Reshaping an antibody against a Clostridium DUF4351 protein

The surface this antibody Fv covered was a largely helical patch of a Clostridium DUF4351 domain-containing protein, where aspartates lay beside leucines, a lysine and a tyrosine. Every structure and outcome here was a computed estimate, plausible perhaps, but never measured.

Target: MKQKVRKETEKETRKQERENIRLKDIERVKNLLTKKFGVLNNGYNKKIEGLDSDTLNLIIDDILDVENIKDLEKYFL

Starting antibody: VH: QVQLVESGGGLVKPGGSLRLSCAASGFTVYEKHMTWIRQAPGQGLEWVSYIKSLSTDTYYADSVKGRFTISRDNAKNSLFLQMNSLRVEDTAVYYCARVRGMRYLDVWGQGTTVTVSS VL: DIQMTQSPSSLSASVGDRVTITCRASQSIRQFLNWYQQKPGKAPKLLIYAADTLQSGVPSRFSGSGSGTDFTLTISSLQPEDFATYYCQQGGPSYHLTFGQGTRLEIK

The two are predicted to dock like this:
Amino acid sequence: MKQKVRKETEKETRKQERENIRLKDIERVKNLLTKKFGVLNNGYNKKIEGLDSDTLNLIIDDILDVENIKDLEKYFL
Amino acid sequence: QVQLVESGGGLVKPGGSLRLSCAASGFTVYEKHMTWIRQAPGQGLEWVSYIKSLSTDTYYADSVKGRFTISRDNAKNSLFLQMNSLRVEDTAVYYCARVRGMRYLDVWGQGTTVTVSS
Amino acid sequence: DIQMTQSPSSLSASVGDRVTITCRASQSIRQFLNWYQQKPGKAPKLLIYAADTLQSGVPSRFSGSGSGTDFTLTISSLQPEDFATYYCQQGGPSYHLTFGQGTRLEIK
């Protein structure tokens, strides 16, 4: 019982840490895109908020290849 | 006109070293992700190494990790691959390529041949 | 690493044929899949990126489809210059790129 609860708590902590990283990455992506294209509409903001951390980091890394907002569409699929 | 030209290939004995160069024109190497791809005689394409744009972050295939180093020199607008502790299985044509978003390789050099043989 | 398996490994076809080459990823890569053509003695050339987007200057008889793990390259009416080896390549979220083993397309 104690070992199962400890293992469950460690798993939940790691999940929260990954979510915290994802939330920070969302802010980074929104900030970069806002600087480049101006205020994003709610449709794009919502889609960005739904991305996993790997995809968010890919957008950050590829920012110079994102020449207009429509270039993001393949990242949302 | 965008172009990549590799050089520095040659014949080397096992355990030796070579440094490959890739000169770019028509774009700024620092602003693009760049990669090395190799192809052994009669074989398919194999990814070797990757360097991110705007950074010094690098990545390597397991087969070359610890032996090969990718780098670039922004003043020369060039990409490099330092290859140490070479093995016979490193024998291949080595291509440099420009990486675009979603990791597609839109520009390739002509390749430079590395032969590792006793 | 994500493994990429192409089918078939080789294919014989005639000018005018419709040709289909498939590529399977060992785990989902969404649409991070690219196709290349390579002729003997030449560097590979990009055909299709992001699963279904045609590179500039590539003839419209080439098309790509798929998402997740299963992808297809189609040549709608084979031309003499299309006899080559074709590679798929995953560009998934990691920086470890991988290629399929290639499909050699030969004239019948």
């Amino acid at each position: 019982m104690k070992q199962k609860v400890r293992k469950e708590t460690e798993k939940e902590t790691r999940k929260q840490e990954r979510e915290n990283i994802r939330l920070k990455d969302i802010e980074r992506v929104k900030n970069l895109l806002t600087k480049k294209f101006g205020v994003l509409n709610n449709g794009y903001n919502k889609k960005i908020e739904g991305l996993d951390s790997d995809t968010l980091n890919l957008i950050i890394d590829d920012i110079l290849d994102v020449e207009n907002i429509k270039d993001l569409e393949k990242y949302f699929l | 006109q965008v172009q990549l030209v590799e050089s520095g290939g040659g014949l080397v004995k096992p355990g030796g070293s070579l440094r490959l160069s890739c000169a770019a024109s028509g774009f700024t190497v620092y602003e693009k992700h760049m990669t090395w791809i190799r192809q052994a005689p009669g074989q398919g394409l194999e990814w070797v190494s990757y360097i991110k744009s705007l950074s010094t972050d690098t990545y390597y295939a397991d087969s070359v990790k610890g032996r090969f180093t990718i780098s670039r020199d922004n003043a020369k607008n060039s990409l490099f691959l330092q290859m140490n502790s070479l093995r016979v299985e490193d024998t291949a044509v080595y291509y440099c390529a420009r990486v675009r978003g979603m990791r597609y390789l839109d520009v390739w050099g002509q390749g430079t041949t590395v032969t590792v043989s006793s | 690493d994500i493994q990429m398996t192409q089918s078939p490994s080789s294919l014989s076809a005639s000018v005018g044929d419709r040709v289909t080459i498939t590529c399977r990823a060992s785990q989902s890569i969404r649409q991070f899949l690219n196709w290349y053509q390579q002729k003997p003695g030449k560097a590979p050339k990009l055909l299709i990126y992001a699963a279904d987007t045609l590179q500039s200057g590539v003839p419209s008889r080439f098309s790509g489809s798929g998402s997740g793990t299963d992808f297809t390259l189609t040549i709608s009416s084979l031309q003499p210059e299309d006899f080559a080896t074709y590679y798929c390549q995953q560009g998934g979220p990691s920086y470890h790129l991988t290629f399929g083993q290639g499909t050699r397309l030969e004239i019948k």

HC and LC mark the antibody's heavy and light chains, each numbered sequentially, and unprefixed residues belong to the target. Each variant was built from, and compared with, the best design so far, the incumbent.

The first variant combined HC Arg103Ser in CDR-H3 with LC Arg30Phe in CDR-L1. HC Arg103 had grazed Leu58 and Asp61, while LC Arg30 hydrogen-bonded to Thr55. It ranked far worse, with no reliable placement on the target. Removing positive charges opposite an acidic surface probably hurt.

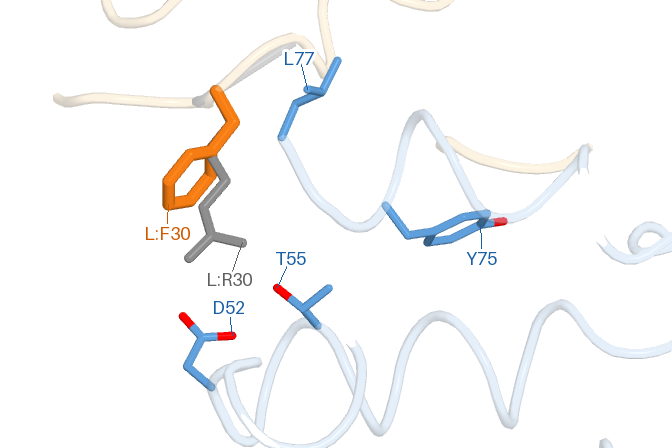
LC Arg30Phe overlaid on the earlier pose near Thr55 and Tyr75, with the old side chain gray, the new orange and target residues blue. Each close-up shows one of several predicted models, with close polar atoms joined by dashes; only those that persist from model to model count as bonds in the text.

Next came HC Gly101Pro and HC Met102Phe in CDR-H3. The old backbones had hydrogen-bonded to Asp65 and Asp62 respectively, and the methionine lay against Lys74 and Tyr75. Computed binding went up, making this the incumbent. Proline nestled against Asp62, Asp65 and Val66, phenylalanine added Asp71 to methionine's contacts, and HC Arg103 gained a salt bridge to Asp61. A stiffer, better-packed loop may explain the gain.

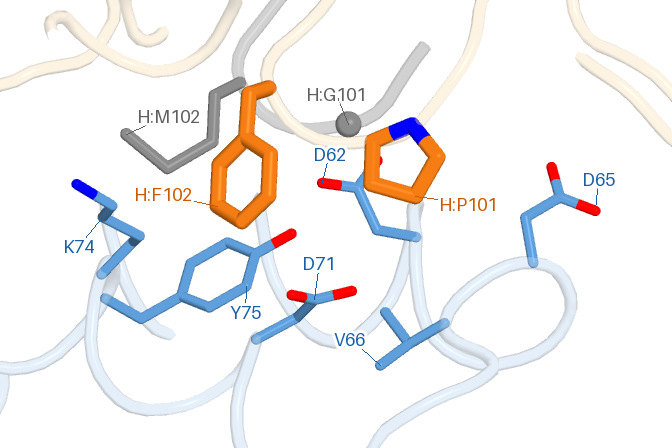
HC Gly101Pro and HC Met102Phe beside Asp62, Asp65, Lys74 and Tyr75.

HC Val99Tyr, HC Pro101Glu and HC Arg103Tyr then replaced a valine that brushed Asp65, the newly packed proline and the arginine paired with Asp61. This variant ranked far lower, and its pose was uncertain. The glutamate was plausibly repelled by the aspartates, compounding the loss of arginine.

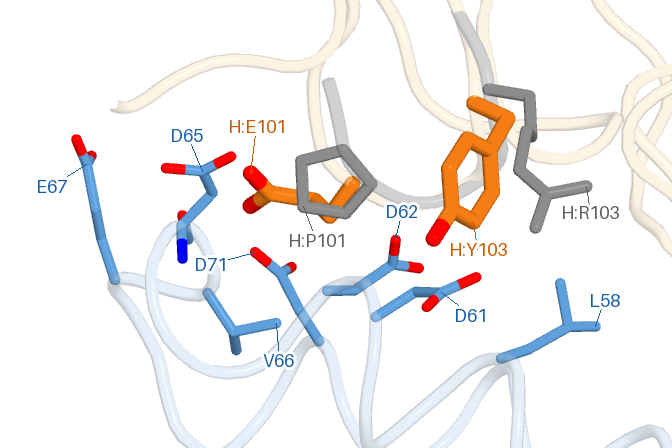
HC Pro101Glu and HC Arg103Tyr overlaid on the earlier pose near Asp61, Asp62 and Asp65.

LC Gln31Tyr and LC Ala50Tyr altered a CDR-L1 contact with Leu77 and a CDR-L2 alanine that touched Lys74 and hydrogen-bonded to it through the backbone. Computed binding went down. Both tyrosines reached Tyr75, but LC position 50 and HC Phe102 lost Lys74, suggesting that the rings disturbed a close fit.

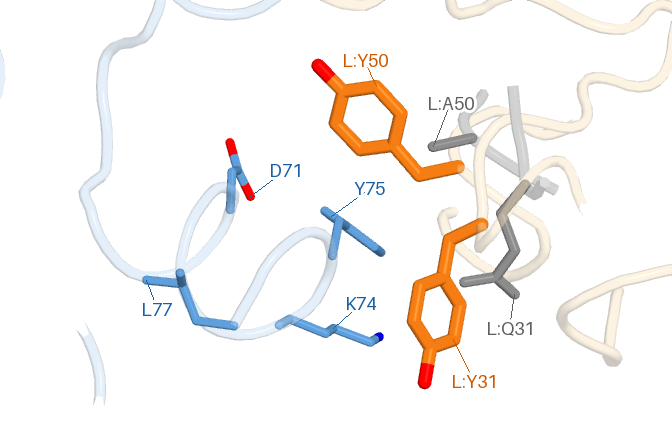
LC Gln31Tyr and LC Ala50Tyr with Asp71, Lys74, Tyr75 and Leu77.

Another variant joined HC Arg103Asn, at the Asp61 salt bridge, to LC Ala50Glu and LC Thr53Gln, where alanine had held Lys74 and threonine skimmed it. It ranked far worse. No trustworthy complex emerged to explain why, though the antibody had again become more negative.

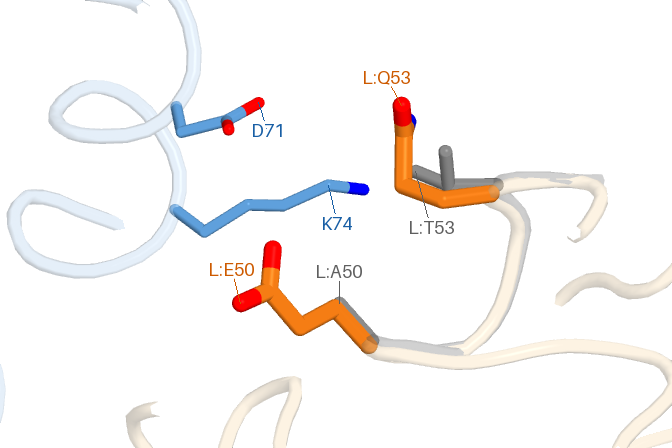
LC Ala50Glu and LC Thr53Gln overlaid on the earlier pose near Asp71 and Lys74.

HC Phe102Val, LC Gln31Trp and LC Tyr49Lys changed the ring lying against Asp71, Lys74 and Tyr75, the glutamine on Leu77, and a framework residue without a regular partner. The result ranked lower. Tryptophan kept Leu77 and lysine found no lasting contact, while valine only grazed Asp62 and Tyr75, probably too short to fill the ring's place.

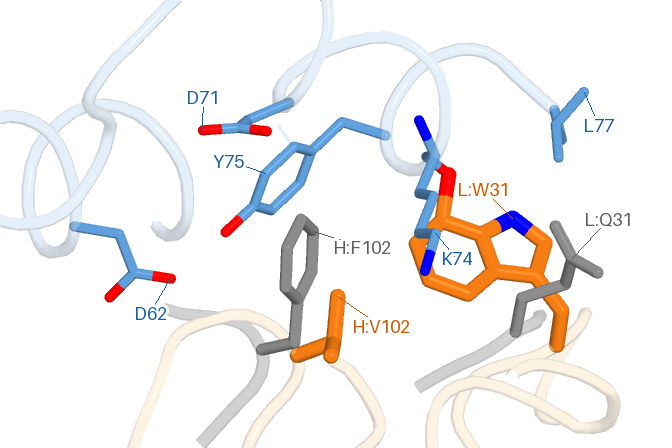
HC Phe102Val and LC Gln31Trp beside Asp62, Tyr75 and Leu77.

HC Leu54His in CDR-H2 came with HC Arg100Asn and LC Thr53Asp. Leucine and threonine had lightly touched Leu64 and Lys74 respectively, while arginine gripped Asp65 by side chain and backbone. Computed binding fell. Histidine still brushed Leu64, but asparagine let go of the target. The new aspartate paired with Lys74 yet sat near Asp71, whose repulsion may have offset that bridge.

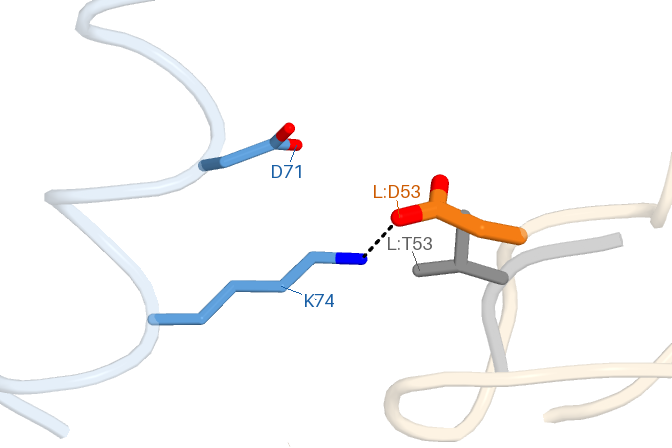
LC Thr53Asp with Asp71 and Lys74.

HC Arg100Tyr, LC Gln31Val and LC Ala50Trp replaced partners of Asp65, Leu77 and Lys74 respectively. The variant ranked far lower and could not be placed with confidence. A lost salt bridge and crowding near Lys74 were both possible causes.

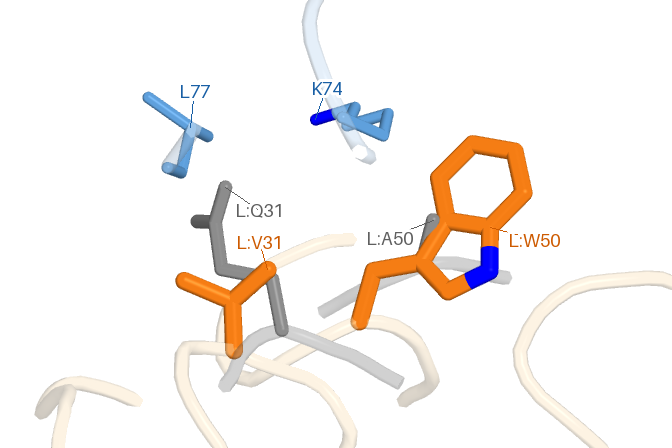
LC Gln31Val and LC Ala50Trp near Lys74 and Leu77.

HC Leu54Gly, HC Pro101Arg and LC Arg30Lys followed. Leucine had skimmed Leu64, proline rested on Asp62, Asp65 and Val66, and LC Arg30 made polar contacts with the target's Asp52, Thr55, Tyr75 and Leu77. This ranked better and became the incumbent. HC Arg101 kept proline's packing and formed salt bridges with Asp65, Glu67 and Asp71. Glycine had no stable contact and lysine retained only Thr55, so the long cation in an acidic cluster was the likeliest contributor, though it was not tested alone.

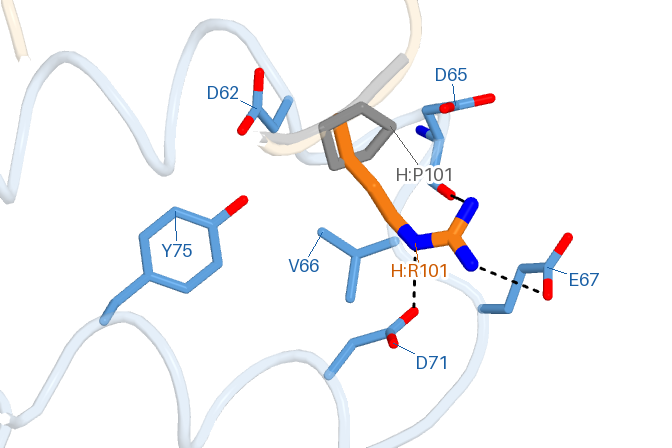
HC Pro101Arg among Asp62, Asp65, Glu67 and Asp71.

HC Phe102Ile, LC Ala50Tyr and LC Gly91Leu changed the ring on Tyr75, the alanine on Lys74 and a CDR-L3 glycine just reaching Leu58. Computed binding dropped steeply, leaving no dependable pose. Losing the ring while enlarging small residues may have spoiled the fit.

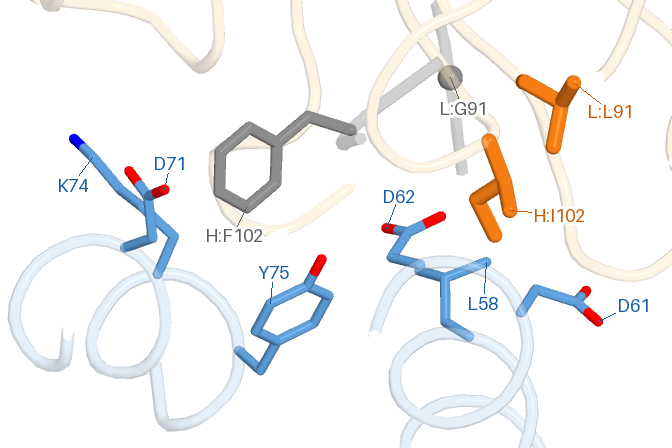
HC Phe102Ile and LC Gly91Leu overlaid on the earlier pose near Leu58, Asp62 and Tyr75.

HC Arg100Tyr was then combined with LC Phe32Val and LC Tyr95Val. Arginine had bridged to Asp65 and Glu67, phenylalanine covered Leu58 and Tyr75, and tyrosine hydrogen-bonded to Asp61. The combination ranked worse. HC Tyr100 hydrogen-bonded to Glu67, LC Val32 kept only Leu58, and LC Val95 scarcely reached Asp61. Lost charge and thinner packing could both have mattered.

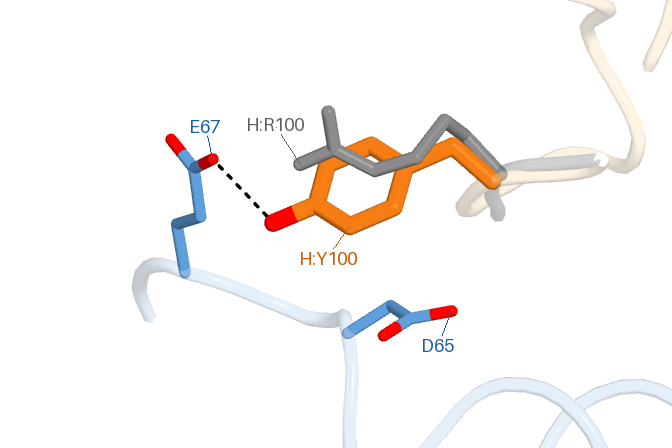
HC Arg100Tyr beside Asp65 and Glu67.

LC Phe32Met, LC Thr53Ser and LC Pro93Phe replaced that same phenylalanine, the threonine near Lys74 and a CDR-L3 proline resting on Asp54. The ranking hardly moved, and the incumbent stayed. Methionine preserved both Leu58 and Tyr75, serine still skimmed Lys74, and the new ring touched Asp54 and Thr55. A long hydrophobic chain apparently could stand in for LC Phe32.

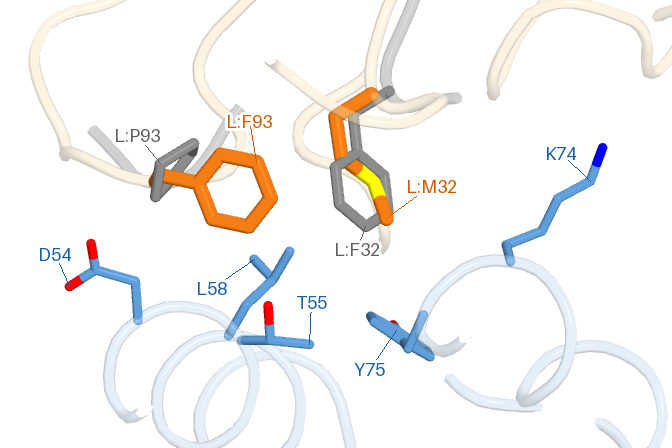
LC Phe32Met and LC Pro93Phe with Asp54, Thr55, Leu58 and Tyr75.

HC Arg101Ile and LC Pro93Met swapped out the arginine in the acidic cluster and the proline on Asp54. Computed binding went down. Isoleucine still lay against Asp62, Asp65 and Asp71 but could form no salt bridges, and methionine merely brushed Leu58. Packing alone seemed a poor substitute for charge.

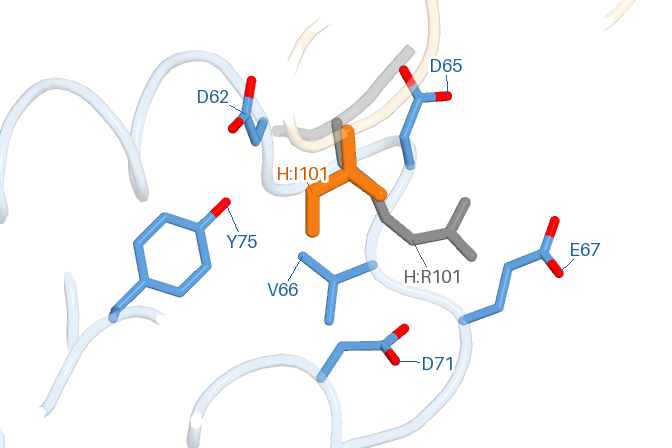
HC Arg101Ile among Asp62, Asp65, Glu67 and Asp71.

HC Arg103Met and LC Pro93His changed the arginine touching Leu58 and paired with Asp61, along with the same proline. The variant ranked lower. Neither newcomer held a consistent contact. Methionine offers much of arginine's length without its charge, so electrostatics probably mattered, although losing proline may have contributed.

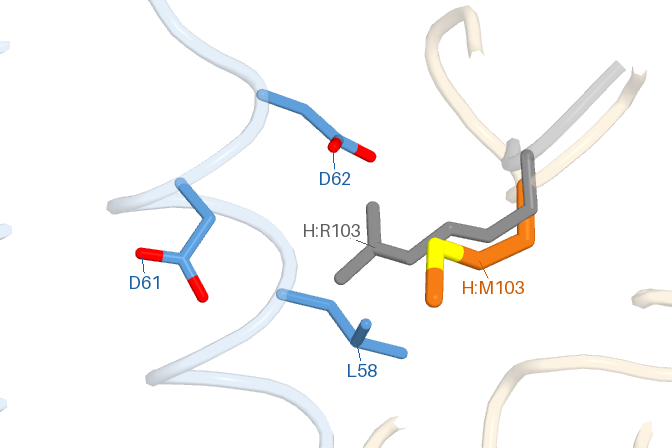
HC Arg103Met near Leu58, Asp61 and Asp62.

HC Lys52Tyr, LC Pro93Lys and LC Ser94Arg replaced a CDR-H2 lysine paired with Asp61, the proline on Asp54 and a serine with no regular partner. Computed binding rose, and all these swaps were kept. Tyrosine lay against Asp61 and hydrogen-bonded to it, LC Arg94 touched Asn57 and formed a salt bridge with Asp61, and LC Lys93 grazed Leu58. HC Arg103 and LC Tyr95 gave up their polar bonds to Asp61, so the gain may reflect a better arrangement of partners around it.

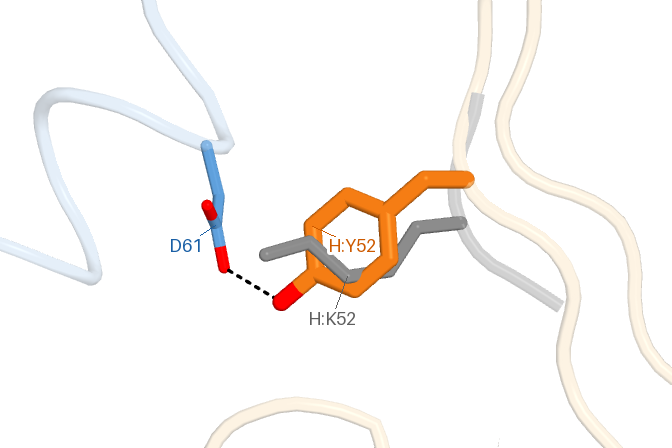
HC Lys52Tyr beside Asp61.

That variant was the best overall and ranked far better than the start. It carried HC Lys52Tyr, HC Leu54Gly, HC Gly101Arg, HC Met102Phe, LC Arg30Lys, LC Pro93Lys and LC Ser94Arg.

Final antibody: VH: QVQLVESGGGLVKPGGSLRLSCAASGFTVYEKHMTWIRQAPGQGLEWVSYIYSGSTDTYYADSVKGRFTISRDNAKNSLFLQMNSLRVEDTAVYYCARVRRFRYLDVWGQGTTVTVSS VL: DIQMTQSPSSLSASVGDRVTITCRASQSIKQFLNWYQQKPGKAPKLLIYAADTLQSGVPSRFSGSGSGTDFTLTISSLQPEDFATYYCQQGGKRYHLTFGQGTRLEIK

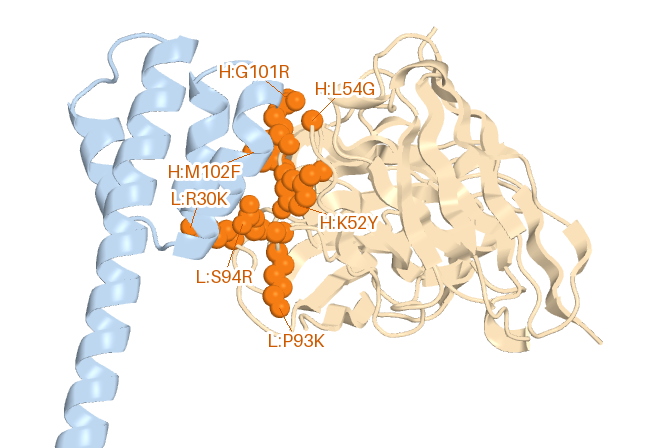
The final complex, with the target pale blue, the antibody pale orange and side chains changed from the start as orange spheres.

Although swaps always came in groups, the predictions broadly favored positive side chains reaching the target's carboxylates: HC Lys32 at Asp65, HC Arg100 at Asp65 and Glu67, HC Arg101 at those and Asp71, HC Arg103 at Asp62, and LC Arg94 alongside HC Tyr52 at Asp61. Around Leu58, Lys74 and Tyr75, they favored large hydrophobic residues, phenylalanine at HC 102 and phenylalanine or methionine at LC 32, with a small alanine at LC 50. They disfavored variants that removed CDR-H3 arginines, placed acids near the target's own, put valine or isoleucine at HC 102, or enlarged LC 50.